The target is a ribosomal subunit interface protein from Chitinophagales: MDIIIQSLGFKASDHLEGYIREKLGKLNPSEHVIRANVMLFQGPNRSTPNDYCEIRLEVPGNDHFVKEQSTQFEQSVDSAVNKLQQMLRKQKEKQVDHFQGRHN

The starting binder is a nanobody: QVQLQESGGGLVQAGGSLRLSCAASGSVSNIYVTDWDRQAPGKQRELVATIMSSGLTEYADSVKGRFTISRDNAKNTVYLQMNSLKPEDTAVYYCNALIILRNGNAEWYWGQGTQVTVSS

Predicted complex (target, then binder):
């Protein structure tokens, strides 16, 4: 999996970049993730920390997009990765449900 | 040297529609994020809608299904289509954008706001 990390309007610390790579490295390898494009930015309110993380996850056949915000970038990354894992799991569950003839 | 200019506000009856525009001019390379915020009298400024350069959109629960945010990259303009307007949508609407400048720097810019008044 290729990981591209960009930050807009600031320079992300080595610690934050390492944190992101570690969290993304724990995504399920069987999902054949090609690339994770991570964009970090702060919101317009400088007096209220508003740390955003957008991730475009490239998988065969389609991309997954998440955007999370929190008071710290690490929390936003955690939320984004967790949501991506849920999206990947839901995609698999839809395939199983459809194959087993469930209707709803 | 970037300016954001909102337009399209005005007075409209409940149930009506308005389309707001947020046009960016100056040394713009790309608009990465555009937020539409609003502030009603006596209320805090709240996020209404967001569009990312990726096409990802998000809406406040109070406007989901009624408002649509969209973008025209050729014009460096973001739109907010507001349908089924209610008196509680009355506010000053602001656009805020994270803009990537031609020199590669990225900065937030703010518009001055446009008034939307919905009469009952």
């Amino acid at each position: 999996m290729d990981i591209i990390i960009q930050s807009l309007g600031f320079k992300a610390s080595d610690h934050l970049e390492g944190y992101i790579r570690e969290k993304l490295g724990k995504l399920n390898p069987s999902e054949h993730v090609i690339r994770a494009n991570v964009m970090l930015f702060q919101g317009p309110n400088r007096s209220t920390p508003n740390d955003y993380c957008e991730i475009r996850l490239e998988v065969p056949g389609n991309d997954h997009f998440v955007k999370e915000q929190s008071t710290q970038f690490e929390q936003s990354v955690d939320s984004a990765v967790n949501k991506l894992q849920q999206m990947l799991r839901k995609q698999k569950e839809k395939q199983v449900d459809h194959f087993q003839g469930r209707h709803n | 040297q970037v300016q954001l200019q909102e337009s399209g506000g005005g007075l409209v009856q409940a149930g009506g529609s308005l389309r707001l525009s947020c046009a960016a001019s100056g040394s713009v390379s790309n608009i990465y994020v555009t937020d539409w915020d609003r502030q009603a009298p006596g209320k805090q400024r709240e996020l209404v809608a967001t569009i990312m350069s990726s096409g990802l959109t998000e809406y406040a629960d109070s406007v989901k299904g009624r408002f649509t945010i969209s973008r025209d990259n050729a014009k460096n303009t973001v739109y907010l289509q507001m349908n089924s307007l209610k008196p509680e949508d009355t506010a000053v609407y602001y656009c805020n954008a994270l803009i990537i400048l031609r020199n590669g720097n990225a900065e937030w810019y703010w518009g001055q706001g446009t008034q939307v008044t919905v009469s009952s």

The site lies mostly on the target's strands, where hydrophobic Leu8, Met39, Phe41 and Phe65 mix with charged Glu54, Arg56 and Lys67, and extends to a loop at Gly43 and Pro44. All three nanobody CDRs touch it. Numbering is sequential along each chain, not an antibody scheme, and every mutation is in the binder. All structures and binding outcomes here are computer predictions, not measurements.

## Mutant 1

Met52Gln, Leu56Asp and Glu58Trp replace CDR2 residues that all touch target Lys67, Glu58 through a salt bridge. Met52 also contacts target Phe41 and Glu54. Predicted affinity falls. No reliable pose emerges, and the cause cannot be traced to one mutation.

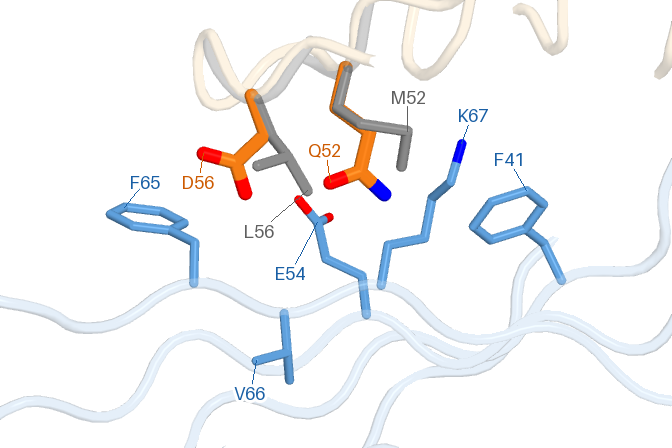
Met52Gln and Leu56Asp overlaid on the lead's pose near target Phe41, Glu54 and Lys67, with old side chains gray, new ones orange and target residues blue. The close-ups each come from a single predicted structure, whose polar contacts are dashed; only those that persist from model to model count as bonds in the text.

## Mutant 2

Leu56Gln alone puts an amide where leucine rests against target Lys67. The mutant ranks lower, and its placement is uncertain. In this background, leucine's nonpolar contact may help seat CDR2.

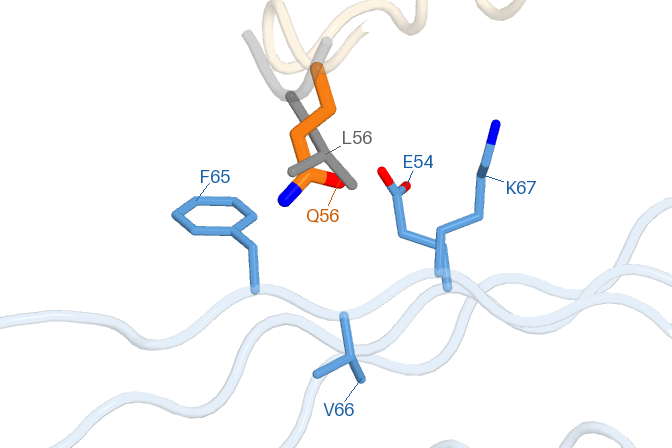
Leu56Gln with target Phe65, Val66 and Lys67.

## Mutant 3

Ile100Val shortens a CDR3 side chain that grazes target Leu8. Predicted affinity is essentially unchanged, so the starting design stays. Valine makes the same glancing contact.

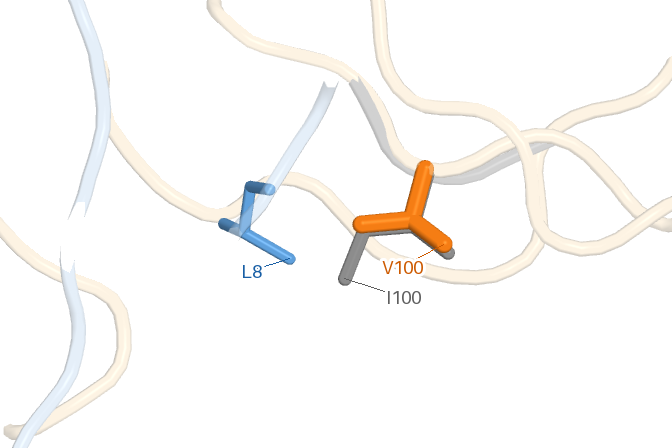
Ile100Val beside target Leu8.

## Mutant 4

Asp35Glu lengthens a CDR1 residue that brushes target Pro44. Ser54Phe replaces a CDR2 serine that hydrogen-bonds to target Glu54 and touches Phe65. The pair is expected to enhance affinity and becomes the current lead.

Phe54 spreads across target Asn37, Val38, Met39, Glu54, Ile55, Arg56 and Phe65, with a backbone hydrogen bond to Glu54. Binder Ser53 gains hydrogen bonds to that glutamate as binder Tyr32 loses its own. Glu35 stays peripheral, so burying the ring is the likelier explanation, though neither mutation is tested alone.

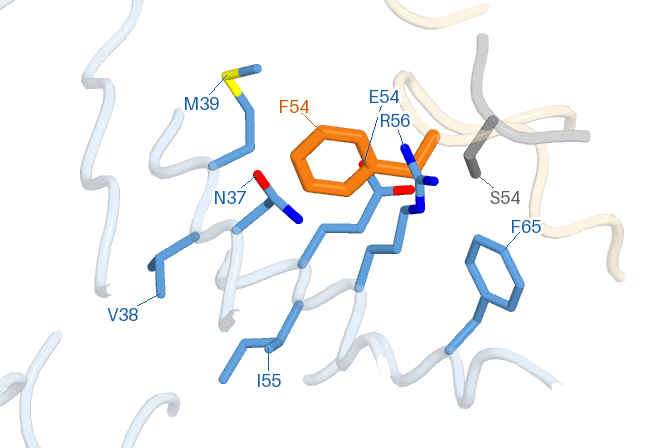
Ser54Phe among target Asn37, Met39, Glu54, Arg56 and Phe65.

## Mutant 5

Leu56Trp enlarges a residue now against target Phe65, and Glu58Asp shortens the salt-bridge partner of target Lys67. Trp108Thr removes a CDR3 ring that lies on target Phe41, Gly43 and Pro44 and hydrogen-bonds to the Gln42 backbone. Predicted affinity falls sharply, leaving no dependable pose. Threonine probably cannot cover that loop, although the other mutations may contribute.

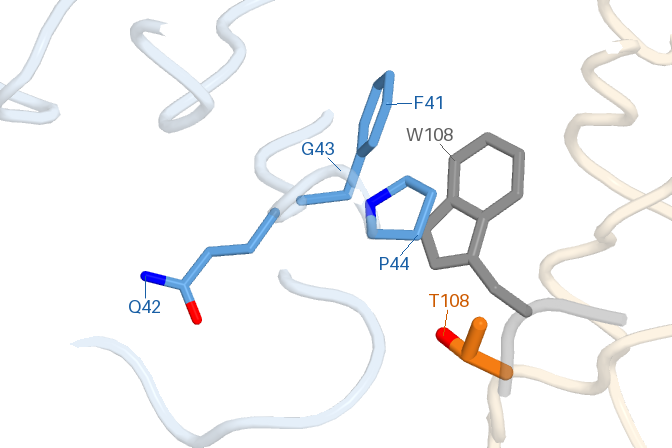
Trp108Thr with target Phe41, Gln42, Gly43 and Pro44.

## Mutant 6

Gly55His and Leu56Phe add rings where glycine skims target Glu54 and leucine contacts Phe65. The mutant ranks lower. Phe56 reaches target Phe65, Val66 and Lys67, but His55 finds no stable partner, and binder Ser53 loses its backbone hydrogen bond and its contact with target Met39. The bulk may displace CDR2.

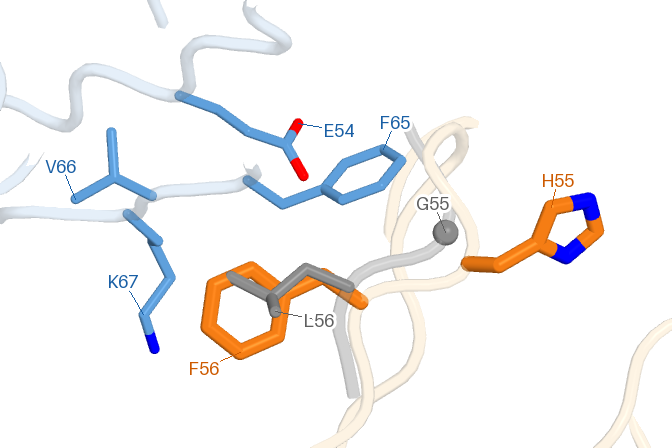
Gly55His and Leu56Phe near target Glu54, Phe65, Val66 and Lys67.

## Mutant 7

Phe54Tyr adds a hydroxyl to the ring lying across the target's strands, while Ile100Phe and Ala106Pro alter CDR3 contacts with target Leu8. The set is expected to reduce affinity greatly. It yields no trustworthy pose. A buried hydroxyl, crowding or proline's rigid backbone could each be responsible.

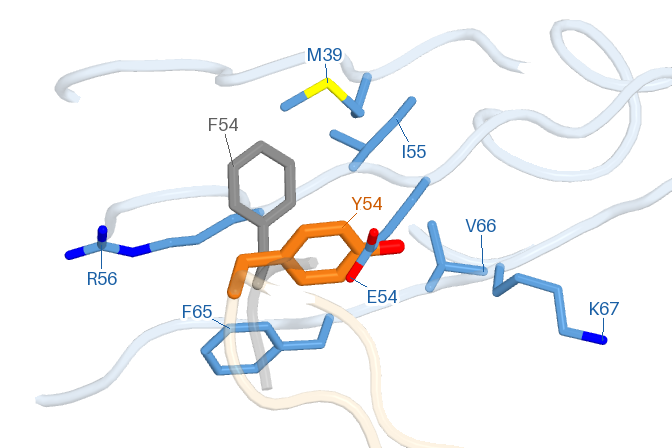
Phe54Tyr overlaid on the lead's pose near target Met39, Glu54, Arg56 and Phe65.

## Mutant 8

Phe54Pro removes that same ring, and Ala106Glu puts a charge where alanine meets target Leu8. The mutant ranks far lower, with its pose unresolved. Proline covers less surface and glutamate suits a greasy neighbor poorly, so both may cost something.

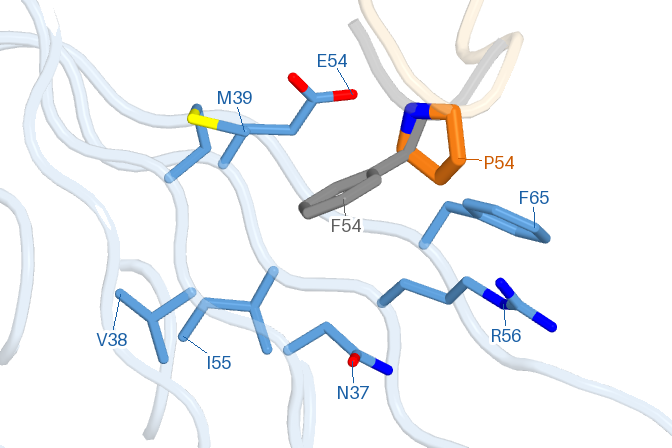
Phe54Pro overlaid on the lead's pose near target Asn37, Met39, Arg56 and Phe65.

## Mutant 9

Ile100Val returns, now in a lead whose isoleucine sits against target Leu8. Predicted affinity rises, and the mutation is kept. Valine makes only slight contact with Leu8, so the contacts do not explain the gain.

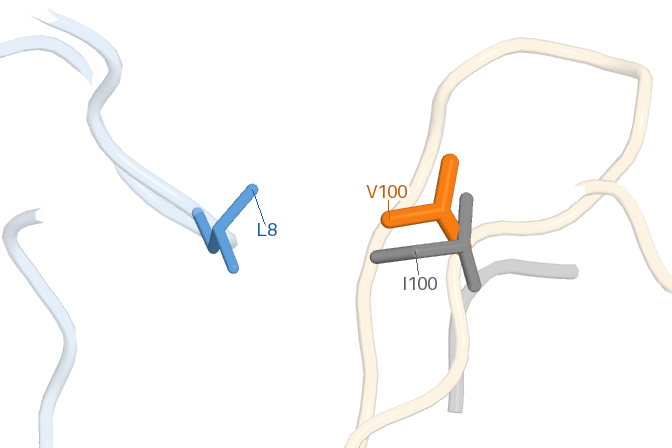
Ile100Val and target Leu8.

## Mutant 10

Ala106His enlarges the small side chain touching target Leu8. This is expected to reduce affinity. Histidine keeps that contact, but binder Tyr32 leaves target Met39, suggesting that the larger ring disturbs its neighbors.

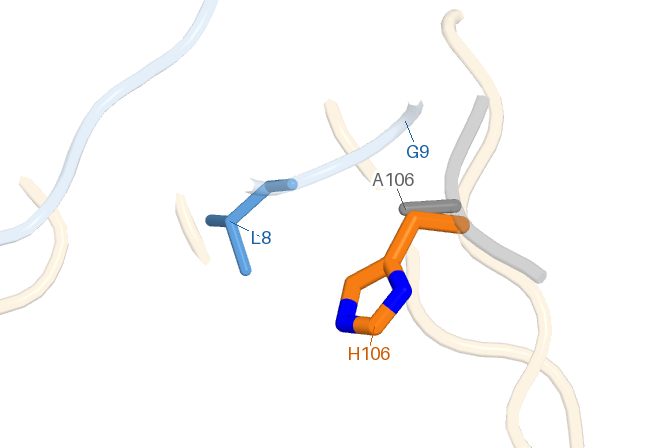
Ala106His beside target Leu8 and Gly9.

## Mutant 11

Phe54Met swaps the ring on the target's strands for a flexible chain, and Leu56Glu adds charge where leucine now touches target Val66 and Lys67. The mutant ranks lower. Met54 covers much the same patch, and Glu56 forms a salt bridge with target Arg56. An exposed charge pair may not make up for losing a rigid ring.

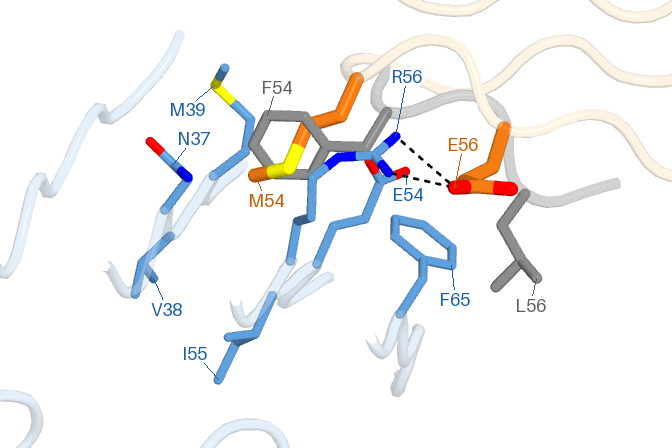
Phe54Met and Leu56Glu with target Met39, Glu54, Arg56 and Phe65.

## Mutant 12

Leu56Gln is tried again, with leucine lying against target Val66 and Lys67. Predicted affinity rises, making this the current lead. Gln56 settles on target Phe65, while binder Phe54 loses its backbone hydrogen bond. The contacts give no clear reason, but the contrast with mutant 2 suggests that this position depends on its surroundings, which now include Phe54.

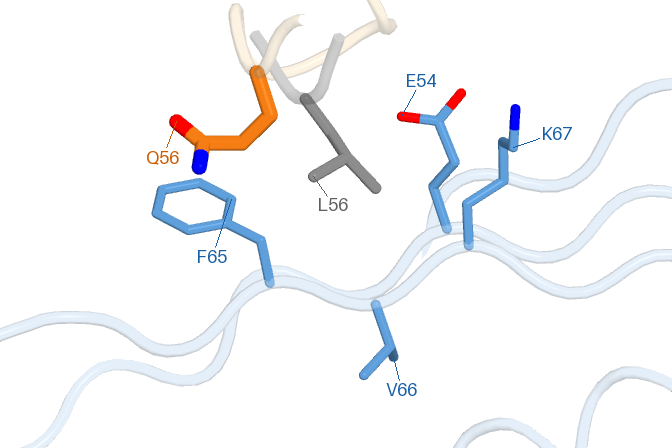
Leu56Gln near target Glu54, Phe65, Val66 and Lys67.

## Mutant 13

Val33Leu enlarges a CDR1 contact with target Phe41, Phe54Thr shrinks the ring on the strands, and Gln56Ile changes a contact with target Phe65. Predicted affinity falls steeply, and no convincing pose remains. Losing the ring is a plausible cause, but is not isolated here.

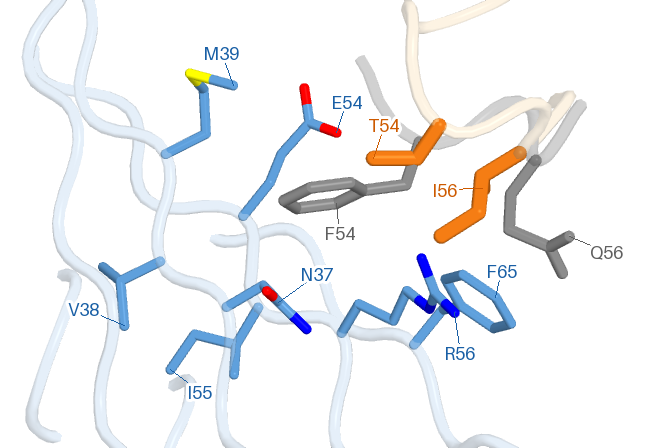
Phe54Thr and Gln56Ile overlaid on the lead's pose near target Met39, Arg56 and Phe65.

## Mutant 14

Phe54Met replaces the ring again, Glu58Lys reverses the charge paired with target Lys67, and Ala106Val adds bulk at target Leu8. The mutant ranks far lower. Its pose is uncertain, unlike that of mutant 11, which also carried Met54. Repulsion between the lysines or crowding at Leu8 may add to the cost.

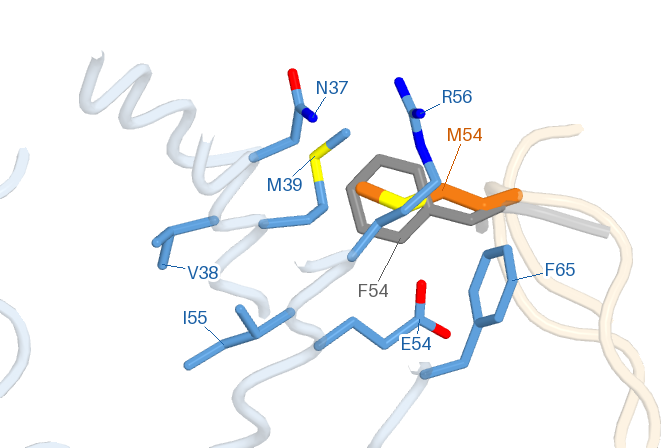
Phe54Met among target Asn37, Met39, Glu54, Arg56 and Phe65.

## Mutant 15

Trp108Leu replaces the indole that rests on target Gly43 and Pro44 and hydrogen-bonds to the Gln42 backbone. A large reduction in affinity is expected. Leucine still touches the loop but cannot donate that bond, suggesting that hydrophobic contact alone is insufficient here.

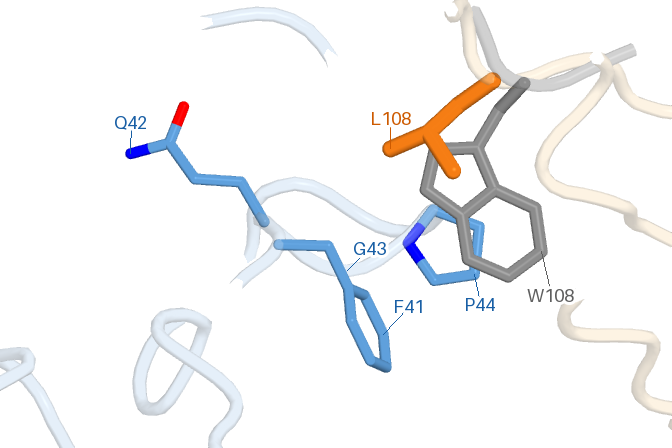
Trp108Leu with target Gln42, Gly43 and Pro44.

## Mutant 16

Phe54Asn puts a small amide in place of the ring spanning target Met39, Arg56 and Phe65. Predicted affinity falls sharply. No pose is well supported, probably because asparagine is too short and polar to fill the patch.

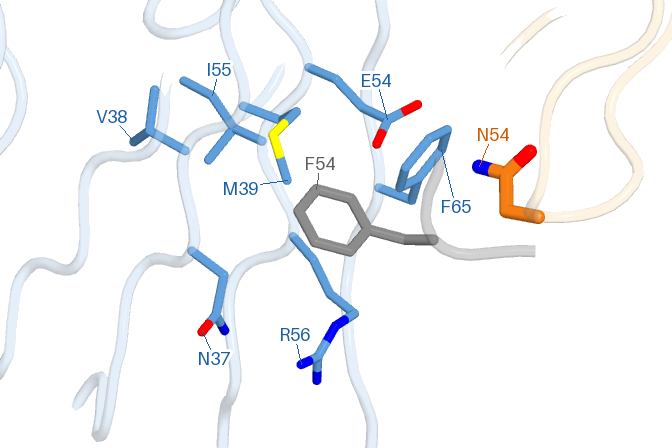
Phe54Asn near target Asn37, Met39, Arg56 and Phe65.

## Mutant 17

Phe54Leu offers the same patch an aliphatic side chain. The mutant ranks far lower. Leucine keeps most contacts and makes a backbone hydrogen bond to target Glu54, but does not reach Arg56. Since methionine reaches it in mutant 11, which also ranks lower, the ring's flat shape may matter as well as its length.

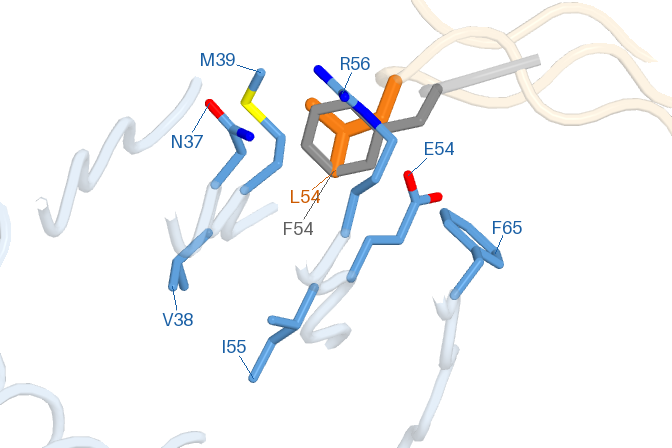
Phe54Leu among target Met39, Glu54, Arg56 and Phe65.

## Mutant 18

Ser29Lys changes a CDR1 residue with no lasting target contact, Tyr32Gln replaces a ring on target Leu8, and Glu58Tyr removes the salt bridge to target Lys67. Predicted affinity rises, and all three join the current lead.

Lys29 remains free, Gln32 still touches Leu8, and Tyr58 lies against Lys67, while binder Ser53 loses contact with target Met39. A ring along lysine's hydrocarbon chain may substitute for the charge pair, but no single mutation can be credited.

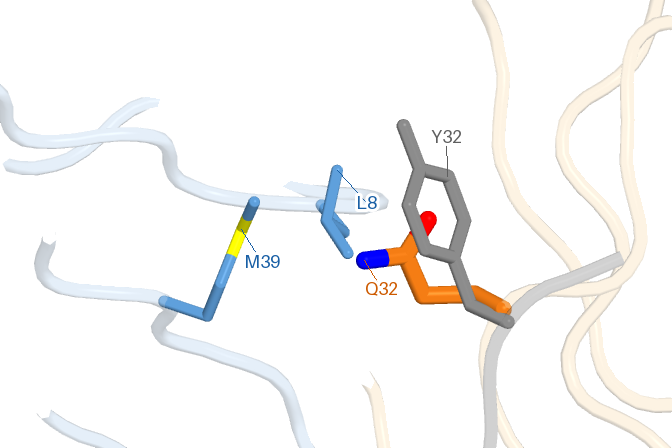
Tyr32Gln beside target Leu8 and Met39.

## Mutant 19

Ser53Gly strips the side chain from a residue that hydrogen-bonds to target Glu54 through both hydroxyl and backbone. The mutant ranks about level, and serine is retained. Glycine keeps the backbone bond, binder Phe54 regains its own, and binder Gln32 reaches target Met39, perhaps offsetting the missing hydroxyl.

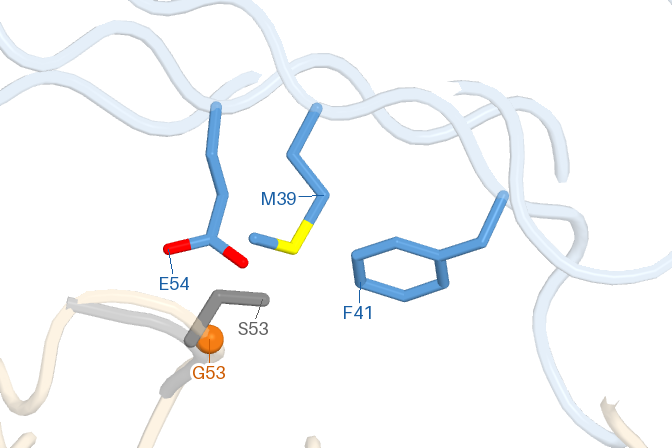
Ser53Gly with target Met39, Phe41 and Glu54.

## What the target wants

The best design is mutant 18, carrying Ser29Lys, Tyr32Gln, Asp35Glu, Ser54Phe, Leu56Gln, Glu58Tyr and Ile100Val. It has a confidently modelled interface and ranks far above the start: QVQLQESGGGLVQAGGSLRLSCAASGSVKNIQVTEWDRQAPGKQRELVATIMSFGQTYYADSVKGRFTISRDNAKNTVYLQMNSLKPEDTAVYYCNALIVLRNGNAEWYWGQGTQVTVSS

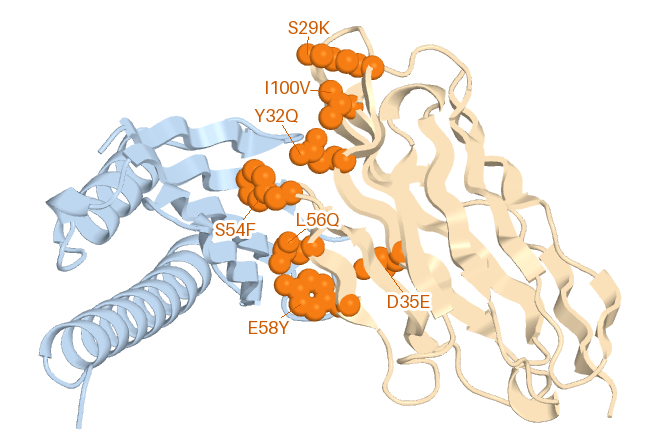
The final complex, target pale blue and binder pale orange, with side chains that differ from the start as orange spheres.

The predictions favor two aromatic anchors in the binder: Phe54 across the strands around target Met39, Arg56 and Phe65, and Trp108 on the target's loop, bonded to the Gln42 backbone. Binder Val33 and Leu98 supply nonpolar contact with target Phe41, and Ser53 hydrogen-bonds to target Glu54, though its hydroxyl appears dispensable.

Near target Leu8, the predictions prefer small side chains, binder Ala106 and Val100. In the final background they favor binder Gln56 against target Phe65 and accept Tyr58 against Lys67 without a salt bridge. They disfavor replacing either anchor, even with leucine, and combinations that add bulk at binder positions 55 and 56 or place lysine opposite target Lys67.